The target is a cellulose binding domain-containing protein from an uncultured Senegalimassilia species.

Target sequence, possibly a single domain: MADQWEAGDQKFFRYVITVTNKGDSAVTSWNVRLPLSGTVIISYSWNATVSVDGTELTLDSVSYNGALAPQATAQDIGFILSGNALPNSGPITS

Starting nanobody sequence, numbered sequentially: QVQLQESGGGLVQAGGSLRLSCATSTHLSNIALMAWFRQAPGKEREFVAVLGIQNGNTDYANSVKNRFTISRDNAKNTVYLQMNSLKPEDTAVYYCAAYLKPDIESGSFKNPNWGQGTQVTVSS

A model of the two together, with the target as the first chain:
């Protein structure tokens, strides 16, 4: 789940995930899509390129973590969202 | 330790413009986010604008959208806040804040490096 903080009426969220190749074959890159429940802005990401496309976040592998054998995991993939809406991650307290 | 110095504040008439500068002691590539906050007397510090250094994405408080623009000059390790159509309610001390990449990536993002502040006074 995400860490949260508020700055006035602005809310910022830090997400960290892992990506595992659940397939039978090695891959050389990966792509993950995460649904959004509202409008967000990506202000920073690490160990992936993160973009917003309509109602989804898209995370693309980078040069050093795209190759995954079956059952291998890319670790510590993270991003910061800002705006007044969130991925479905739970309630926000203020 | 990163040091931040704001400048460009002053007294301006309503409807006028100012550009604030935030010079950093480190290369901007070491910074994940740069932000501007402001604090009026007797009020809590409030968010104004944020710039993602990596990708150039920006966001703004609703009260300043379309009037304020955050930008940067990588060669000078400086971030700016262009403030147009100023109103008396924009009167505050303006602070820049730097969120460093290692701090953000390790989860230590709630205590950025703060500047000393620069006063902006908008007269009616």
């Amino acid at each position: 789940m995400a860490d949260q903080w508020e700055a006035g009426d602005q809310k910022f969220f830090r997400y960290v995930i892992t990506v595992t190749n659940k397939g039978d074959s090695a891959v050389t890159s990966w792509n993950v899509r995460l649904p959004l429940s509202g409008t967000v802005i990506i202000s920073y990401s690490w160990n992936a390129t993160v973009s917003v496309d309509g109602t989804e976040l898209t995370l693309d592998s980078v040069s050093y973590n795209g190759a995954l054998a079956p059952q291998a995991t890319a670790q510590d993939i993270g991003f910061i969202l800002s705006g007044n809406a969130l991925p479905n991650s739970g309630p926000i307290t203020s | 330790q990163v040091q931040l110095q704001e400048s460009g504040g002053g007294l301006v008439q309503a409807g006028g413009s100012l550009r604030l500068s935030c010079a950093t002691s480190t290369h901007l590539s070491n910074i994940a986010l740069m932000a501007w906050f402001r604090q009026a007397p007797g009020k809590e510090r409030e968010f104004v604008a944020v710039l993602g250094i990596q990708n150039g994405n920006t966001d703004y408080a609703n009260s300043v959208k379309n009037r304020f623009t955050i930008s940067r000059d990588n060669a000078k390790n400086t971030v700016y806040l262009q403030m147009n159509s100023l109103k008396p309610e924009d009167t505050a001390v303006y602070y820049c804040a730097a969120y460093l990449k290692p701090d953000i990536e390790s989860g230590s993002f709630k205590n950025p490096n703060w500047g000393q502040g620069t006063q902006v006074t908008v007269s009616s």

All structures and effects described here are computed predictions, and none has been confirmed by experiment.

The first candidate, L33F+S106D, is predicted to weaken binding greatly. In the starting nanobody, L33 of CDR1 rests against target S43, and S106 of CDR3 only grazes target R14. The mutant has no reliable placement on the target, so its contacts are unknown. The phenyl ring may be too bulky, but its effect cannot be separated from that of the added charge.

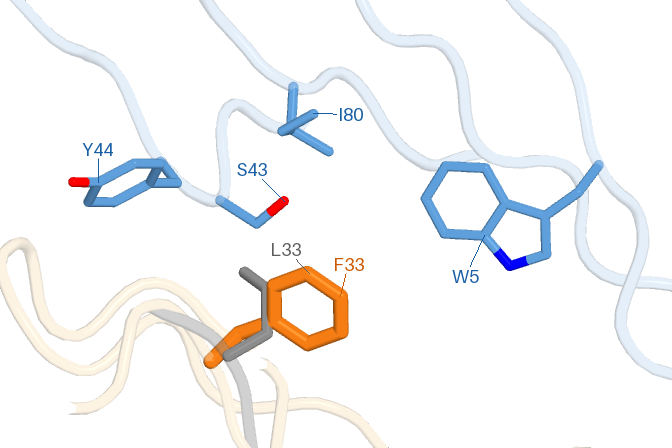
L33F overlaid on the parent pose near target W5, S43, Y44 and I80, with the old side chain gray, the new one orange and target residues blue. In every panel, a dashed line is a polar contact in that particular model; some don't hold up in repeat predictions, and the text doesn't count them.

A32K+G107Q is also predicted to weaken binding sharply. Binder A32 lies against the ring of target Y44, while binder G107 is just within reach of target R14. Both mutations put long side chains where there was little or none, so crowding may explain why the model finds no dependable complex.

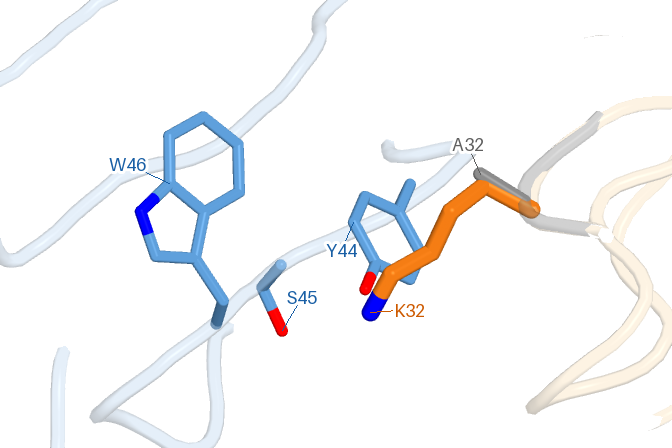
A32K superimposed on the parent pose, with target Y44, S45 and W46.

L33I+V50I+E105R is predicted to strengthen binding and becomes the parent sequence. Binder I33 keeps the contact with target S43 and also reaches Y44 and I80, suggesting that its branched shape fits this largely hydrophobic patch better. In CDR2, I50 meets target F12 as valine did. Binder R105 retains the backbone hydrogen bond to target R14 and the packing against W46, but gives up the glutamate's hydrogen bond and packing with Y44. Elsewhere, the backbone of framework F47 gains a hydrogen bond to target D9, and binder D59 loses its bond to target Q10. No single mutation can be credited.

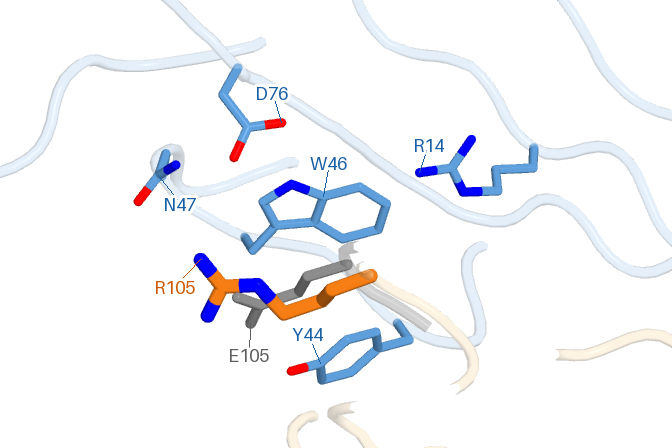
E105R among target R14, Y44, W46, N47 and D76.

Relative to this new parent, I33A+N57Q is predicted to weaken binding substantially, and its bound arrangement is uncertain. Alanine is probably too short to cover target S43, Y44 and I80. Binder N57 hydrogen-bonds to the backbone of target I42, and the extra methylene of glutamine may carry the amide out of position.

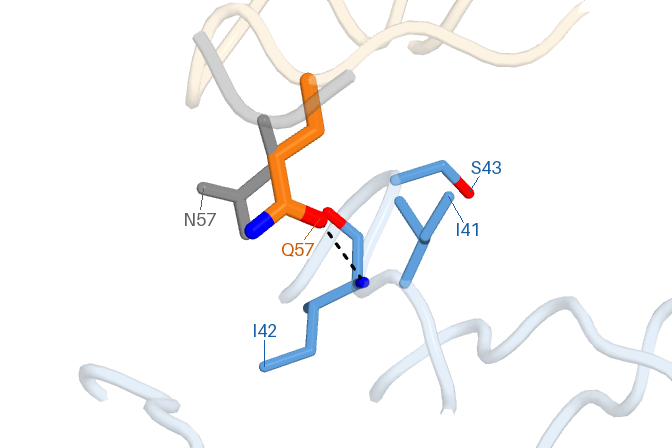
N57Q beside target I41, I42 and S43.

The candidate I33F+N57Y+K110W is predicted to weaken binding by a wide margin. Aromatic rings replace both the isoleucine against target S43, Y44 and I80 and the asparagine bonded to target I42, while binder K110 has no consistent contact in this parent. No credible complex emerges, possibly because the rings do not fit along the target strand.

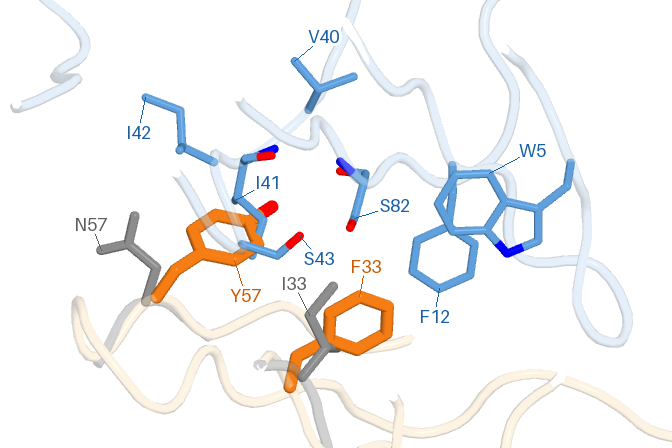
I33F and N57Y overlaid on the parent pose, with target W5, F12, V40 to S43 and S82.

I50V+R105L is predicted to weaken binding severely. Binder V50 only brushes target Q10, F12, I41 and S43, whereas isoleucine sat firmly against F12. Binder L105 keeps the backbone bond to target R14 and the contact with W46, but carries no charge. The binder also loses I33 packing with target Y44, I104 packing with target W5 and the F47 bond to target D9, which suggests a loosening across the interface.

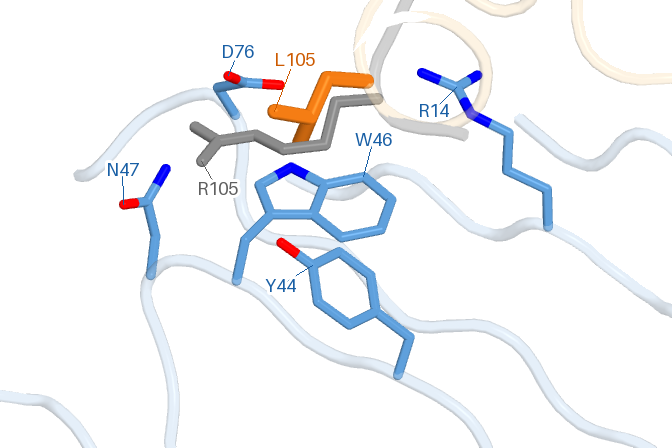
R105L, from I50V+R105L, with target R14, Y44, W46, N47 and D76.

N57G+R105L is likewise predicted to weaken binding greatly. Glycine removes the hydrogen bond to the target I42 backbone, leaving only a glancing contact with I41. Binder L105 again preserves the contacts with target R14 and W46, while binder I33 and I104 again slip from target Y44 and W5, respectively.

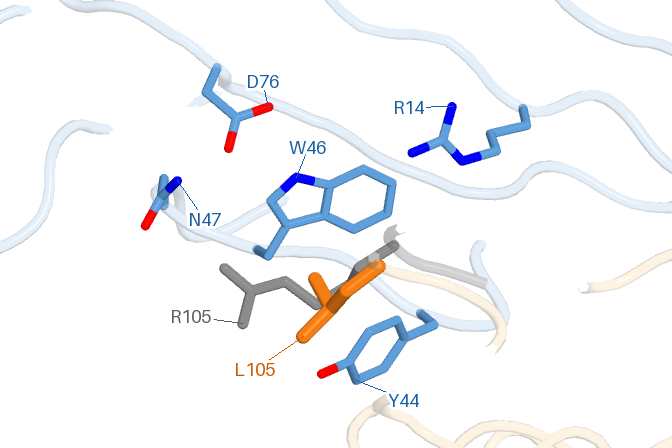
R105L, from N57G+R105L, with target R14, Y44, W46, N47 and D76.

D59V+R105L is predicted to weaken binding, though less drastically. Binder V59 lies against target I41 as aspartate did, and binder L105 holds on to target R14 and W46, but the bond from binder F47 to target D9 disappears. All three candidates with R105L fall behind the parent, hinting that a positive charge is useful near target D76, although leucine is never tested alone.

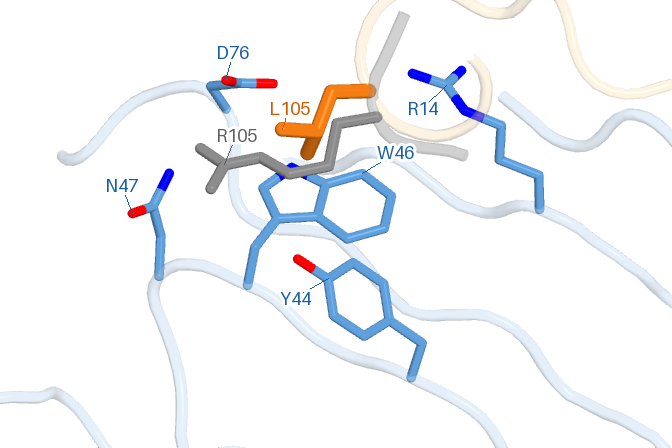
R105L, from D59V+R105L, with target R14, Y44, W46, N47 and D76.

Together, A32L+N57R+I104S are predicted to weaken binding sharply. In the parent sequence, I104 nestles among target W5, Y44, W46 and I80, and its backbone bonds to target R14. A small polar serine would probably leave that hydrophobic cluster unfilled. The other mutations add bulk against target Y44 and replace the amide bonded to target I42. The mutant cannot be placed reliably, and any of these changes could be responsible.

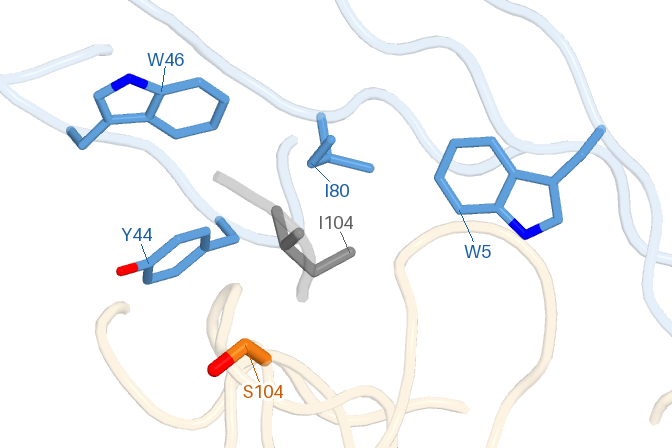
I104S superimposed on the parent pose, with target W5, Y44, W46 and I80.

K101W+F109V is predicted to weaken binding markedly and gives no trustworthy complex. Binder K101 normally lies along target Y44, and binder F109 covers target D3, W5 and R14. A rigid indole may not fit where the flexible lysine does, and valine lacks the broad aromatic face that suits tryptophan and arginine neighbours.

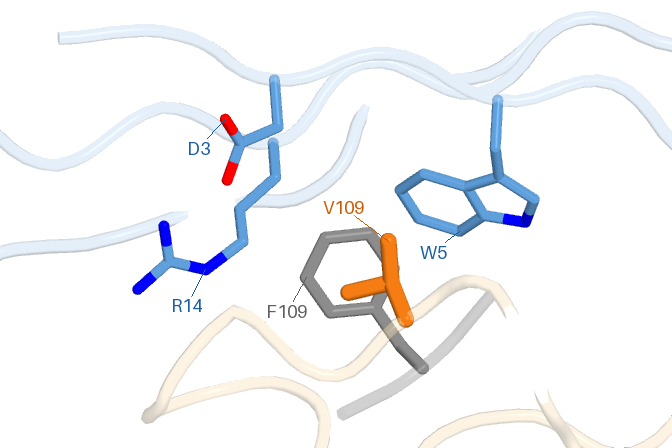
F109V near target D3, W5 and R14.

P102A+F109Y is predicted to strengthen binding, and both mutations pass into the parent sequence. Binder Y109 preserves the ring contacts with target D3, W5 and R14 and adds a hydrogen bond to D3, whose carboxylate is a natural partner for a hydroxyl. Binder K110 also gains a salt bridge to target D3, although I104 loses its contact with target W5 and R105 its backbone bond to target R14. Neither proline nor alanine at binder position 102 steadily touches the target. Tyrosine therefore offers the more direct explanation, but a change in loop shape could contribute.

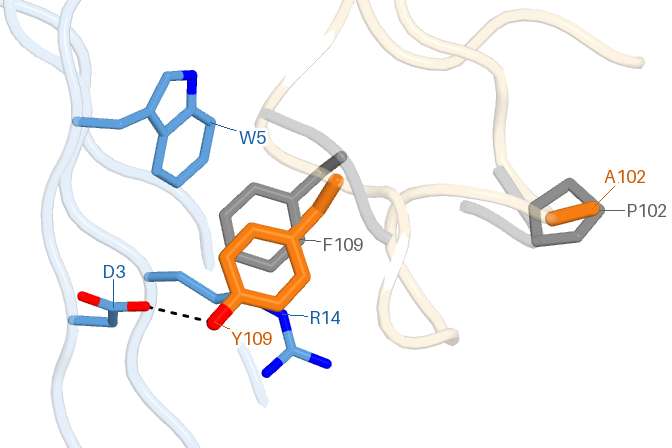
F109Y and P102A, with target D3, W5 and R14.

Against the updated parent, N57L+Y99N is predicted to weaken binding greatly, with no well-defined binding mode. The leucine side chain cannot hydrogen-bond to the target I42 backbone. Binder Y99 bonds to target W5 and packs against both W5 and F12, an aromatic surface that the shorter asparagine is unlikely to span.

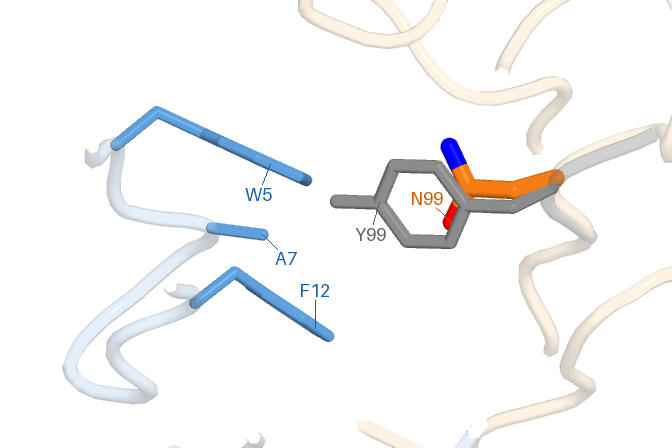
Y99N overlaid on the parent pose, with target W5, A7 and F12.

The pair G52T+S106K is predicted to weaken binding substantially. Binder T52 presses against target S43, which glycine scarcely reached, while binder K106 remains as peripheral to target R14 as serine was. Binder I33 trades target Y44 and I80 for F12, and binder Y99 loses its hydrogen bond to target W5. New packing of framework F37 on target G8 and a restored backbone bond from binder R105 to target R14 do not compensate. One reading is that the added bulk at position 52 nudges the nanobody out of register.

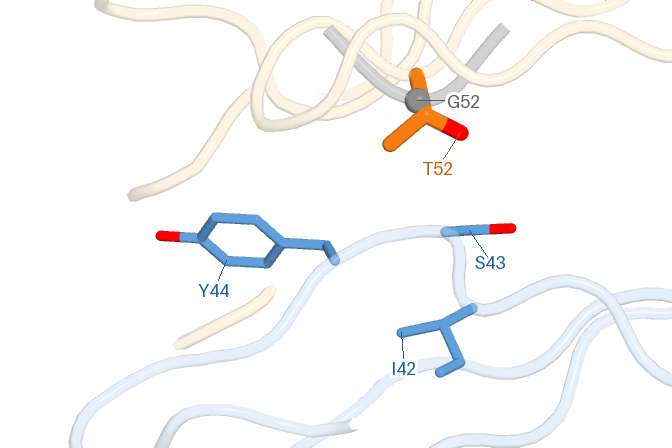
G52T beside target I42, S43 and Y44.

Q54S+T58M+K101Y is predicted to weaken binding severely, leaving the nanobody's position unresolved. Binder Q54 lies against target Y44 and hydrogen-bonds to both the backbone and the side chain of target S45, which serine is probably too short to do. Binder K101 also touches target Y44, so that ring's surroundings change twice over. Binder T58 only skims target I41.

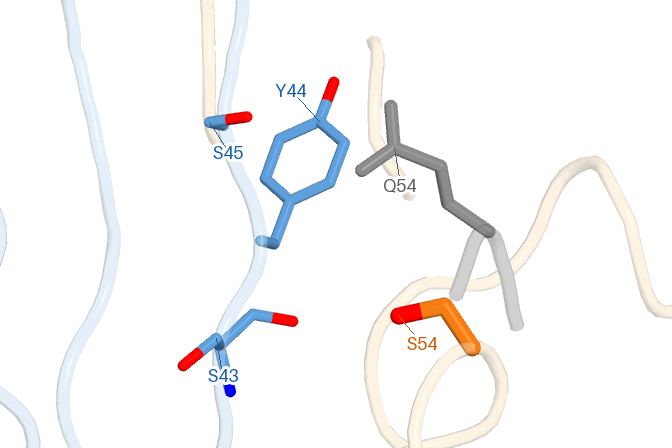
Q54S with target S43, Y44 and S45.

I33N+K101P+Y109H is predicted to weaken binding heavily. With no reliable complex to inspect, the causes must be inferred from the parent. Asparagine puts a polar group where isoleucine met target S43, Y44 and I80. Proline removes the lysine lying on target Y44 and constrains CDR3, while histidine may fall short of the tyrosine's bond to target D3.

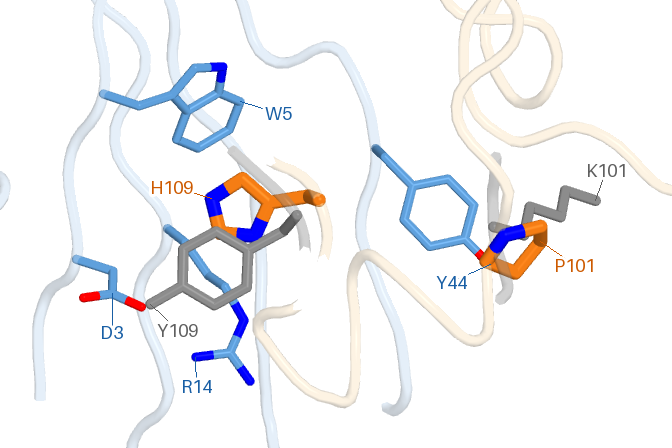
Y109H and K101P, with target D3, W5, R14 and Y44.

G52D+N55D is also predicted to weaken binding greatly, and the model cannot dock it convincingly. Binder G52 sits close to target S43, and binder N55 bonds to the target I42 backbone. Aspartate lacks the side-chain hydrogen-bond donor of asparagine, and burying carboxylates against this uncharged stretch of strand is probably costly.

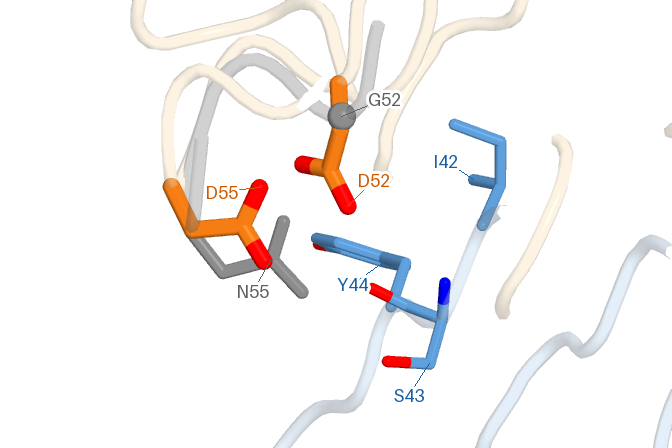
G52D and N55D near target I42, S43 and Y44.

The candidate D59Q+Y99D is predicted to weaken binding sharply and yields no dependable arrangement. It alters the residue against target I41 and substitutes a small charged group for the ring against target W5 and F12. Both candidates that replace Y99 fare poorly, consistent with a need for its ring, though each has an accompanying mutation.

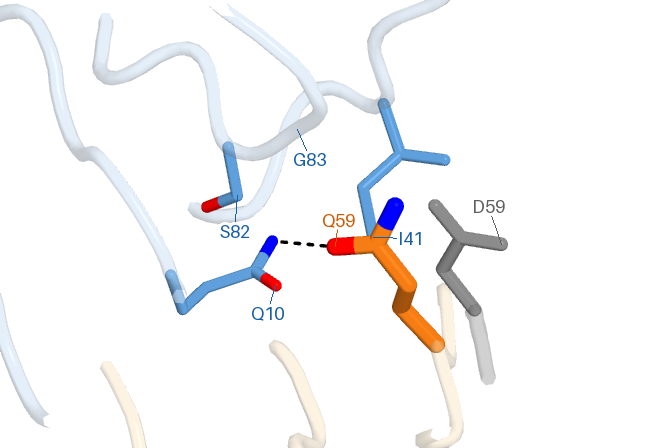
D59Q with target Q10, I41, S82 and G83.

T58F+S108N is predicted to strengthen binding and is retained. Binder F58, like threonine before it, only skims target I41, and binder position 108 makes no consistent contact in either form. The contacts do not explain this gain.

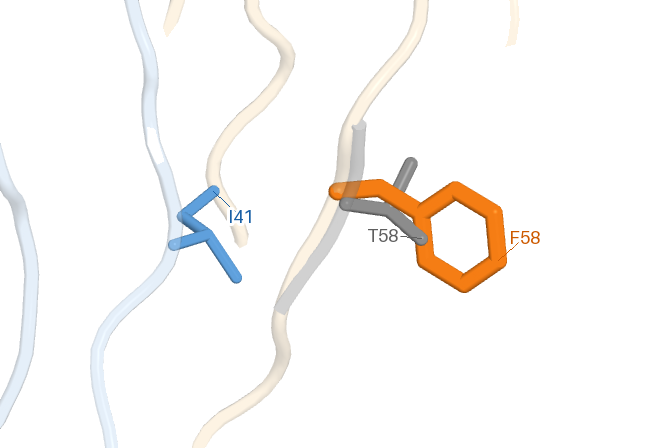
T58F beside target I41.

The best design overall is thus L33I+V50I+T58F+P102A+E105R+S108N+F109Y. It has a confidently modelled interface and is predicted to bind far more strongly than the starting nanobody.

Final sequence: QVQLQESGGGLVQAGGSLRLSCATSTHLSNIAIMAWFRQAPGKEREFVAILGIQNGNFDYANSVKNRFTISRDNAKNTVYLQMNSLKPEDTAVYYCAAYLKADIRSGNYKNPNWGQGTQVTVSS

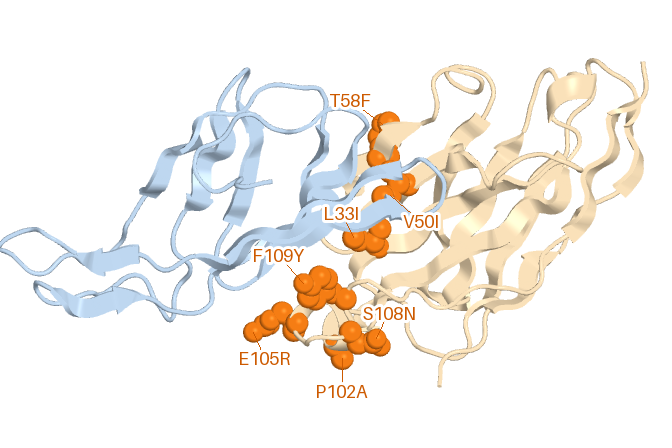
The final complex, with the target pale blue, the binder pale orange and side chains that differ from the start shown as orange spheres.

The predictions favor a binder that combines close hydrophobic packing with hydrogen bonds along the target strand from I41 to W46. The packing comes from binder I33 and I104 around target Y44 and I80, I50 against target F12, and Y99 across target W5 and F12. Binder A32 and K101 also meet target Y44, while framework F37 and F47 cover the stretch from target A7 to Q10. In CDR2, the amides of Q54, N55 and N57 appear well matched to the target backbone at S45 and I42, with glycine leaving room at position 52. Around the target's acidic residues, the favored design has R105 lying on target W46 and forming a salt bridge with D76, and Y109 and K110 engaging target D3.

Because mutations always come in combination, what to avoid at each binder position remains an inference. The predictions disfavor added bulk at 32 and 52; aromatic, very small or polar residues at 33; replacement of the CDR2 amides; small polar residues at 99 and 104; rings at 101; leucine at 105; and smaller side chains at 109. At contacting positions, they mostly favor modest changes that preserve existing packing while extending it or adding a polar partner.